The binder covered a largely nonpolar surface of its target, a nuclear transport factor 2 family protein from Erythrobacter. The site took in a short helix, the loop following it and side chains from several strands.

Target sequence: MRLRNIIFTAAILTASPVVGAEEDNPENGQDQSAARAVQAHVDAYRSGDLGRFLGTFAPDAIVNLNGVTVATGHQQISALYRVNFVQGAPAIRVDSSGMNGDLLFLSIAYIFPDGSEVCCSYSEYEVTNGKITRLYTQG

Starting binder, a 66-residue miniprotein: SDERVRELLAKLAEMLANPENSTPEEVEAVMDELVDEIGKVKDSRLQFEFIKMNQKYTEQRAKLQQ

Folding the sequences together gives this model.
Amino acid sequence: MRLRNIIFTAAILTASPVVGAEEDNPENGQDQSAARAVQAHVDAYRSGDLGRFLGTFAPDAIVNLNGVTVATGHQQISALYRVNFVQGAPAIRVDSSGMNGDLLFLSIAYIFPDGSEVCCSYSEYEVTNGKITRLYTQG
Amino acid sequence: SDERVRELLAKLAEMLANPENSTPEEVEAVMDELVDEIGKVKDSRLQFEFIKMNQKYTEQRAKLQQ
């Protein structure tokens, strides 16, 4: 186990998932739950399906843009994001992610067909019971 | 058409820069036409511009309710 930081290269050799087998740490389980919820959110955005995207939010979730709460609940969130999905979502790249306290953060670049980029949108997520309860976005 | 969307985005940008010169209903009419037209554009940067203006509009409205 001293070689854990090589493990993704040698993960084939262990064959065992790292998930929960050796340490039952609630923080690791919570981080993995938030990571799964936000990954589903990113996947839903990339799918271009607004209904799938809305399903990653809790029914009473809040969206905050630049310190201002702009949407509460699926109806207002749908109205806020409808324009993003009218002809499929813009292409995105996740440049970084991690934890800021209890919040999972993403930094996202938008990629256009000519190879140009607009960077960056920064988001922090609160996740409860596998759903996003609060989204804080800047940029 | 891309040209119609550019016209509407320019109009929307002016309205957002000068909120005293238009009603919420007038802004929403422009937004509604943009939603209808944006599905027909070929230039994906126009969709991105609309997304950013929609965020700015939503932020402005939320601040007025504080």
């Amino acid at each position: 186990m001293r070689l854990r930081n090589i493990i993704f290269t040698a993960a084939i050799l262990t064959a065992s998932p790292v998930v929960g087998a050796e340490e039952d740490n609630p923080e690791n389980g919570q981080d993995q739950s938030a990571a799964r919820a936000v990954q589903a959110h990113v996947d839903a955005y990339r799918s271009g399906d607004l209904g799938r995207f809305l399903g990653t939010f809790a029914p009473d979730a809040i969206v905050n843009l630049n310190g201002v709460t702009v949407a509460t609940g699926h109806q207002q969130i749908s109205a806020l994001y409808r324009v993003n999905f009218v002809q499929g979502a813009p292409a995105i790249r996740v440049d970084s992610s991690g934890m800021n306290g209890d919040l999972l953060f993403l930094s996202i670049a938008y990629i256009f067909p000519d190879g140009s980029e607009v960077c960056c949108s920064y988001s922090e997520y609160e996740v409860t019971n596998g759903k996003i309860t609060r989204l804080y976005t800047q940029g | 058409s891309d040209e119609r969307v550019r016209e509407l985005l320019a109009k929307l940008a002016e309205m957002l820069a000068n909120p005293e010169n238009s009603t919420p209903e007038e802004v929403e009419a422009v937004m509604d036409e943009l939603v209808d037209e944006i599905g027909k554009v070929k230039d994906s940067r126009l969709q991105f511009e609309f997304i950013k203006m929609n965020q700015k509009y939503t932020e402005q409205r939320a601040k007025l309710q504080q």

All structures and outcomes described here were computational predictions, and none was a laboratory measurement.

The binder's third helix supplied most of the starting interface, running from the target's Phe112 past Val83 and Leu80 to Val68 and Val70. Each variant carried one mutation and was compared with the parent, the best design up to that point.

The first variant, F50D, replaced a binder phenylalanine that rested against Val83 in the target's helix. Much weaker binding was computed for it, and no reliable bound arrangement emerged. With no new contacts to inspect, the likely explanation was general: aspartate offers little nonpolar surface, and its charge is costly to remove from water.

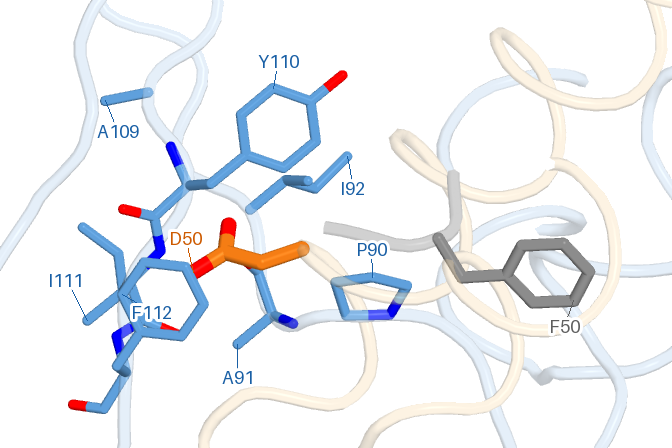
F50D, with the variant laid onto the parent's pose, the old side chain in gray, the new one in orange and target residues, including Pro90, Tyr110 and Phe112, in blue. In every panel, a dashed line is a polar contact in that particular model; only those that persist from model to model count as bonds in the text.

I51M changed an isoleucine that lay against the target's Val83, Asn84 and Pro90. With this mutation, the binder was predicted to grip the target less well. Methionine reached Tyr110 in place of Pro90, and the binder's Gln47 lost hydrogen bonds to the backbone of target Asn84 and Gly88. The longer, more flexible side chain may have unsettled its neighbors.

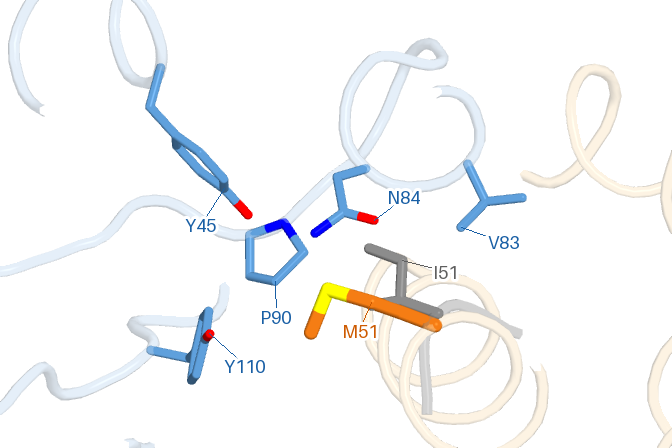
I51M beside the target's Tyr45, Val83, Asn84, Pro90 and Tyr110.

S44A altered a serine in the third helix that only grazed the target's Phe112 and Pro113. In silico, affinity rose. Alanine sat snugly against both residues, while the binder's Gln47 gained contact with target Val86 and Gln87. A methyl group probably suited these nonpolar rings better than a hydroxyl did, and alanine also favors helix formation. This variant became the parent.

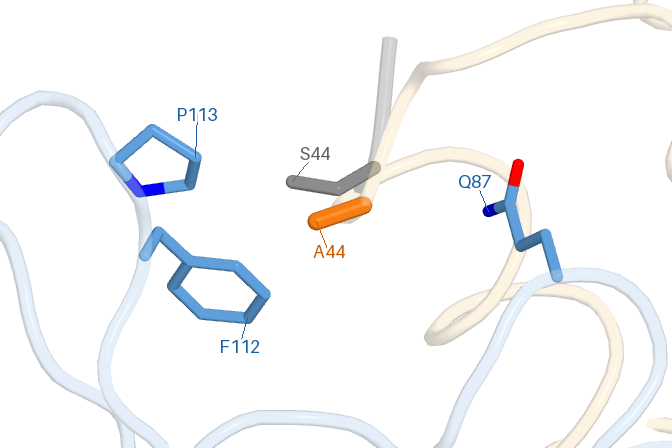
S44A with the target's Gln87, Phe112 and Pro113.

I51F returned to the isoleucine lying among target Val83, Asn84 and Pro90. The computed result was far weaker binding. Phenylalanine retained only Pro90, and the binder's Ala44 and Arg45 lost their contacts with target Pro113 and Phe112, respectively. Taken with the methionine result, this suggested that the site required isoleucine's compact, branched shape as well as its hydrophobicity.

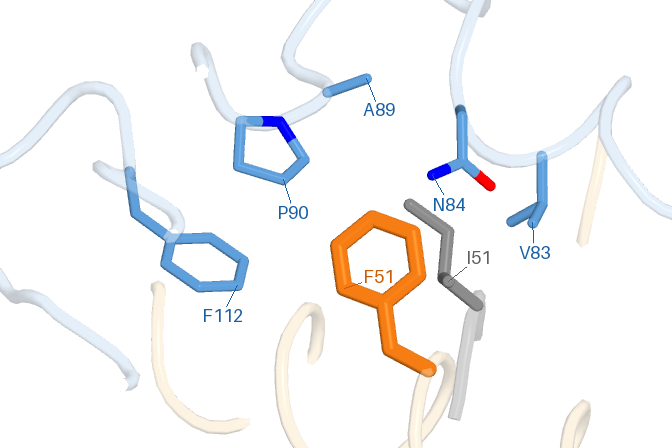
I51F among the target's Val83, Asn84, Ala89, Pro90 and Phe112.

E59V replaced a glutamate that touched the target's Leu65 and Asn66 and hydrogen-bonded to the latter. The mutated binder was expected to hold the target more firmly. Valine gave up the hydrogen bond and nestled against Leu65 and Val68, a nonpolar patch that plausibly preferred an uncharged partner. Contacts also shifted at the far end of the helix, where binder Lys42 met target Gln87 and Gly88, and binder Ala44 met target Pro90. The mutation joined S44A in the parent.

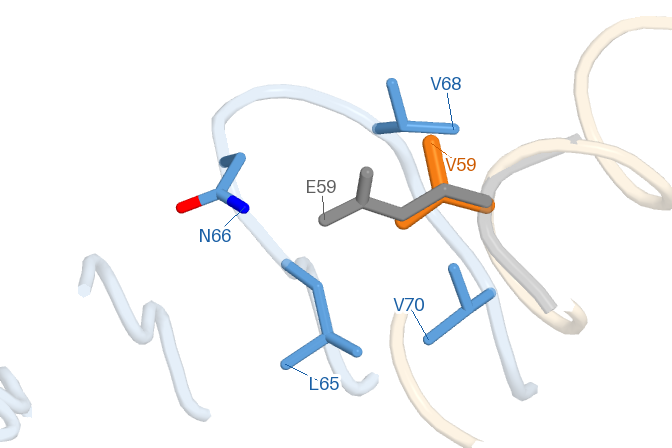
E59V near the target's Leu65, Asn66, Val68 and Val70.

Q55I changed a glutamine that also leaned on target Leu65. Modelled affinity fell sharply. Isoleucine still touched Leu65, but the recently gained contacts of binder Lys42 and Ala44 disappeared. The local contacts did not explain so large a loss, although branching close to the backbone may have fitted poorly here.

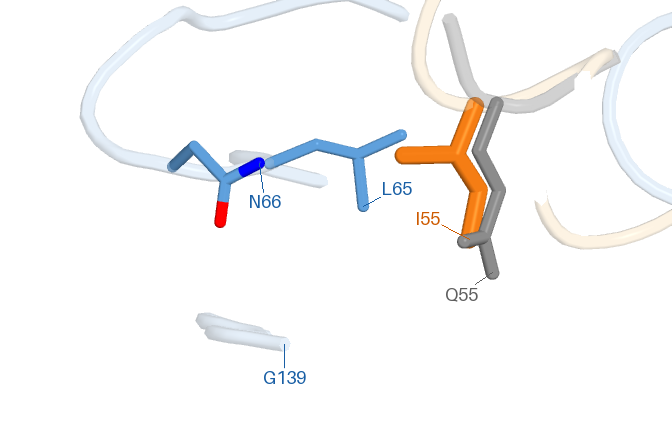
Q55I with the target's Leu65, Asn66 and Gly139.

Q47M replaced a glutamine that, in the current parent, hydrogen-bonded to the backbone of target Val86, Gln87 and Ala89 and lay along Gly88 and Ala89. Binding was computed to be much weaker. Methionine touched Val86, Gly88, Ala89 and Phe112 but made none of those hydrogen bonds. The loop's exposed backbone apparently needed a polar partner, which a side chain of similar length without an amide could not supply.

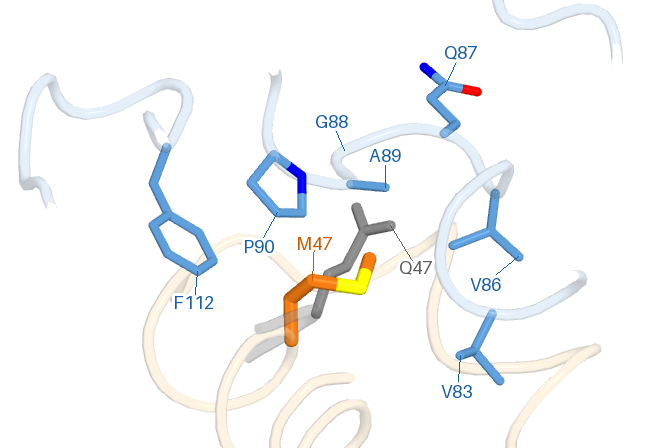
Q47M beside the target's Val83, the loop from Val86 to Pro90, and Phe112.

R45D reversed the charge of an arginine that lay across target Phe112, formed a salt bridge with Asp114 and hydrogen-bonded to Ser116. The variant was predicted to grip far less well. Aspartate found no lasting contact with the target. It was probably too short to cover the aromatic ring, and its charge would tend to repel Asp114.

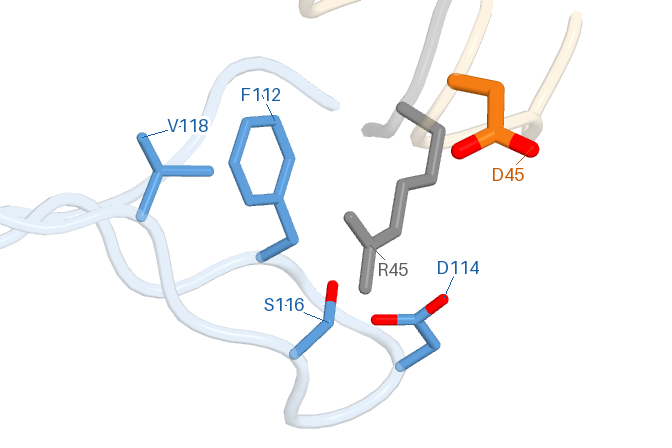
R45D with the target's Phe112, Asp114, Ser116 and Val118.

F50Q put a neutral polar residue in place of the phenylalanine against target Val83. In silico, affinity dropped steeply. Glutamine still reached Val83, while the binder's Gln47 shifted its backbone hydrogen bonding from target Gln87 to Val83. Since both aspartate and glutamine fared badly, charge alone was an unlikely explanation. The broad nonpolar ring probably mattered, either to the interface or to the binder's own packing.

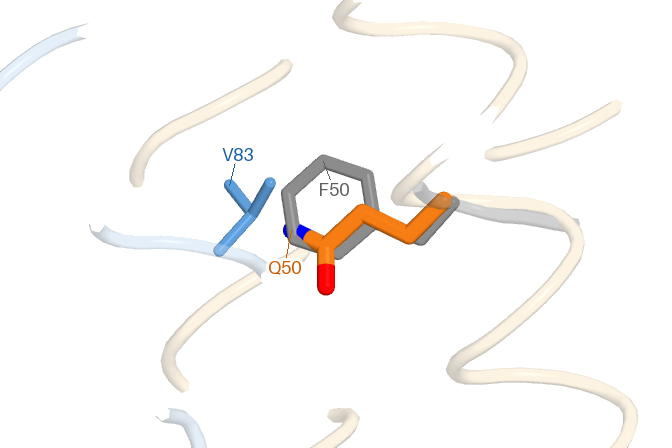
F50Q next to the target's Val83.

F48L changed a phenylalanine surrounded by the target's Pro90, Tyr110, Phe112 and Val118. Far weaker binding was computed. Leucine kept the other partners but lost Pro90, as did the binder's Ala44. An aliphatic side chain presumably could not reproduce the fit of a flat ring in this partly aromatic hollow.

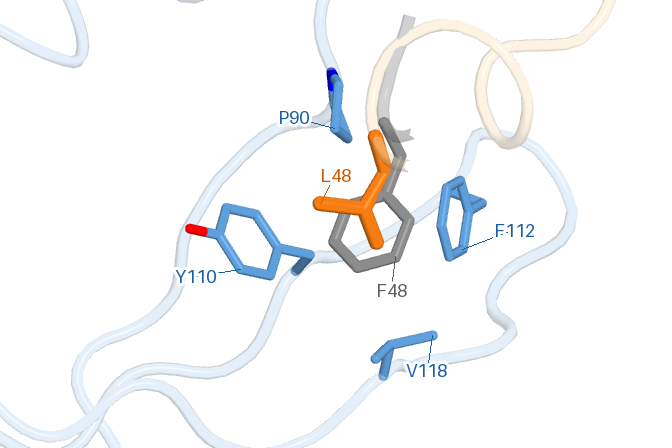
F48L among the target's Pro90, Tyr110, Phe112 and Val118.

F48V placed a still smaller residue at the site of the same ring. This binder was also predicted to hold less well than the parent, though the loss was milder than with leucine. Valine touched target Pro90, Tyr110 and Phe112 but not Val118, and binder Gln47 gained hydrogen bonds to the backbone of target Val83 and Asn84, which may have partly compensated. The penalty thus did not simply follow size, but neither replacement matched phenylalanine.

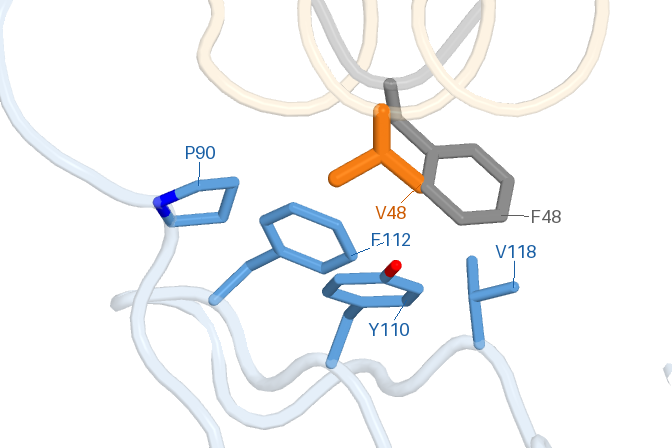
F48V among the target's Pro90, Tyr110, Phe112 and Val118.

D43Y altered an aspartate in the loop before the binder's third helix, where it merely brushed target Gly88. Modelled affinity was much lower. Tyrosine made no persistent target contact, and the neighboring binder residues Lys42 and Gln47 lost interactions with the target's loop. The effect was probably indirect: aspartate often caps the start of a helix, and its removal may have disturbed that geometry.

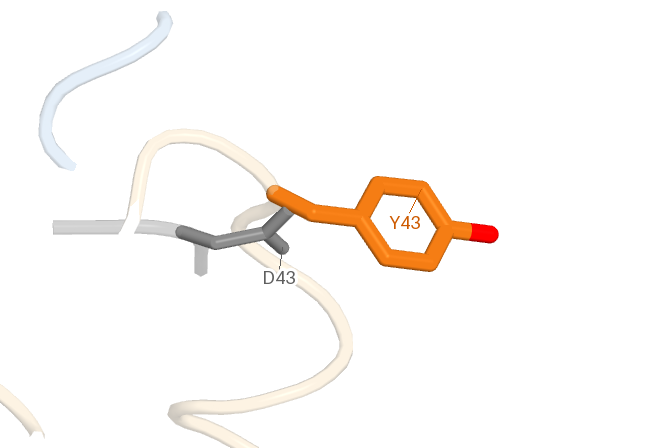
D43Y, with the parent laid onto the variant's pose and no target residue near enough to be drawn.

K42I replaced the adjacent loop lysine, which touched target Gln87 and Gly88. Computed binding was essentially unaltered, and the parent was retained. Isoleucine kept Gln87 and lost Gly88. Neither the positive charge nor the Gly88 contact seemed essential, so the loss of that contact in other variants was unlikely to account for their outcomes.

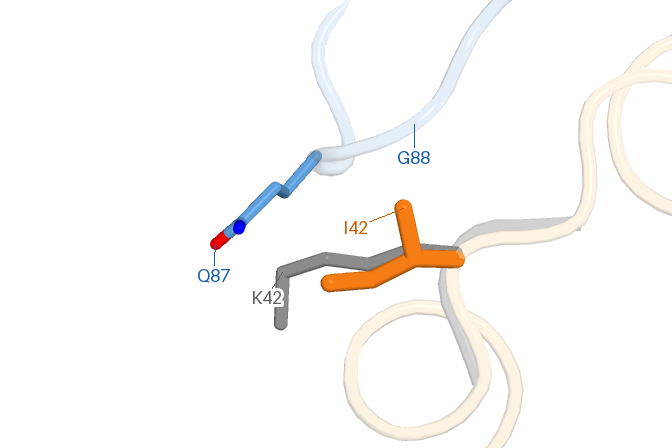
K42I beside the target's Gln87 and Gly88.

N54I changed an asparagine that hydrogen-bonded to the backbone of target Leu80 and touched Val83. The predicted grip on the target was far poorer. Isoleucine preserved the Val83 contact but could not make the hydrogen bond. As at binder position 47, a nonpolar replacement probably left a target backbone group without its partner.

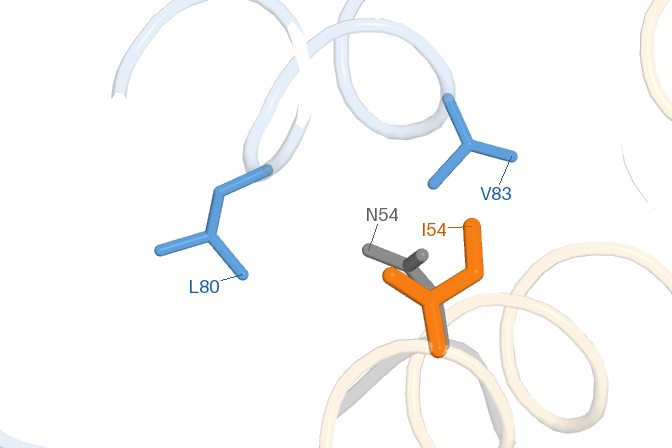
N54I with the target's Leu80 and Val83.

A44S restored the original serine in place of the alanine now seated against target Pro90, Phe112 and Pro113. In silico, this lowered affinity greatly. Serine made only glancing contact with Gly88, Phe112 and Pro113. The preference for alanine therefore held with either glutamate or valine at binder position 59, supporting the inference that this spot favored a small nonpolar group.

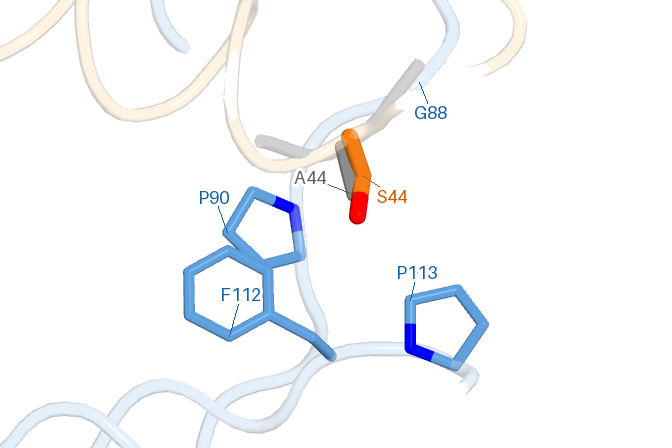
A44S near the target's Gly88, Pro90, Phe112 and Pro113.

T58F enlarged a threonine that touched the target's Val70 and Leu80. Tighter binding was computed. Phenylalanine kept both partners and extended to Ala79, with no contact changes noted elsewhere. The ring probably covered nonpolar surface between the target's strand and helix that threonine had left exposed. The mutation was carried into the parent.

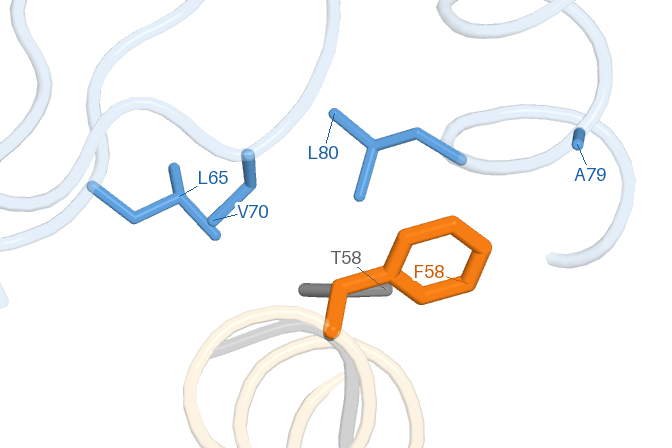
T58F among the target's Leu65, Val70, Ala79 and Leu80.

A62D introduced a charge at an alanine that touched target Val70. The binder was expected to grip about as well as before, and the parent stood. Aspartate had no stable target contact. Near the end of the helix it could probably face water, and the lost alanine contact appeared to contribute little.

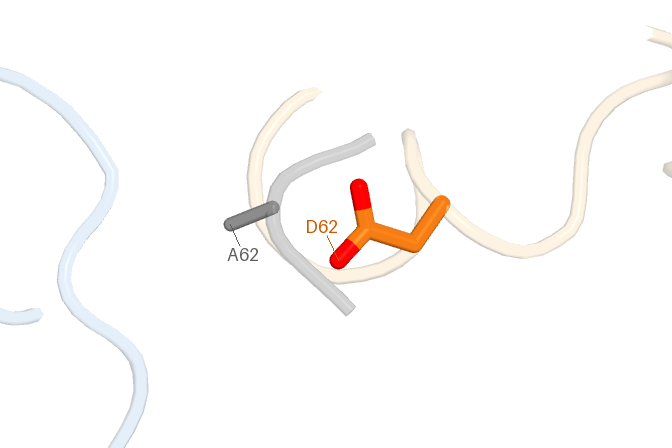
A62D, with the parent laid onto the variant's pose and no target residue within drawing range.

The best design combined S44A, E59V and T58F. Its interface was modelled with confidence, and its predicted binding was far better than that of the starting binder.

Final sequence: SDERVRELLAKLAEMLANPENSTPEEVEAVMDELVDEIGKVKDARLQFEFIKMNQKYFVQRAKLQQ

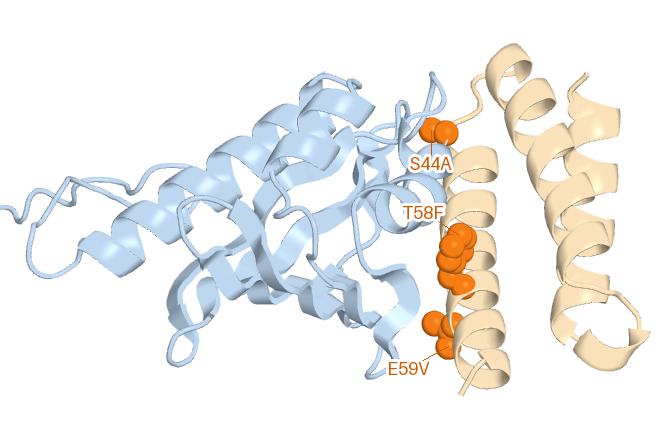
The whole final complex, with the target in pale blue, the binder in pale orange and the side chains differing from the start as orange spheres.

The predictions favored a helix with nonpolar side chains matched in shape to each part of the target. Binder position 44 did best with alanine against target Pro90, Phe112 and Pro113, and position 48 with phenylalanine in the hollow lined by Tyr110, Phe112 and Val118. Around target Val83, the preferred binder residues were Phe50 and Ile51. Farther along, binder Phe58 covered target Val70, Ala79 and Leu80, while binder Val59 suited target Leu65 and Val68.

The predictions equally favored keeping specific polar residues: binder Gln47 and Asn54 for the target's exposed backbone, and Arg45 for target Phe112, Ser116 and the nearby Asp114. Binder Asp43 and Gln55 were also best retained, for less certain reasons, whereas positions 42 and 62 tolerated the changes tried. The changes to avoid were replacing backbone-binding amides with nonpolar groups, reversing the charge at 45, placing polar residues at 44 or 50, removing the ring at 48 and substituting longer or bulkier side chains at 51.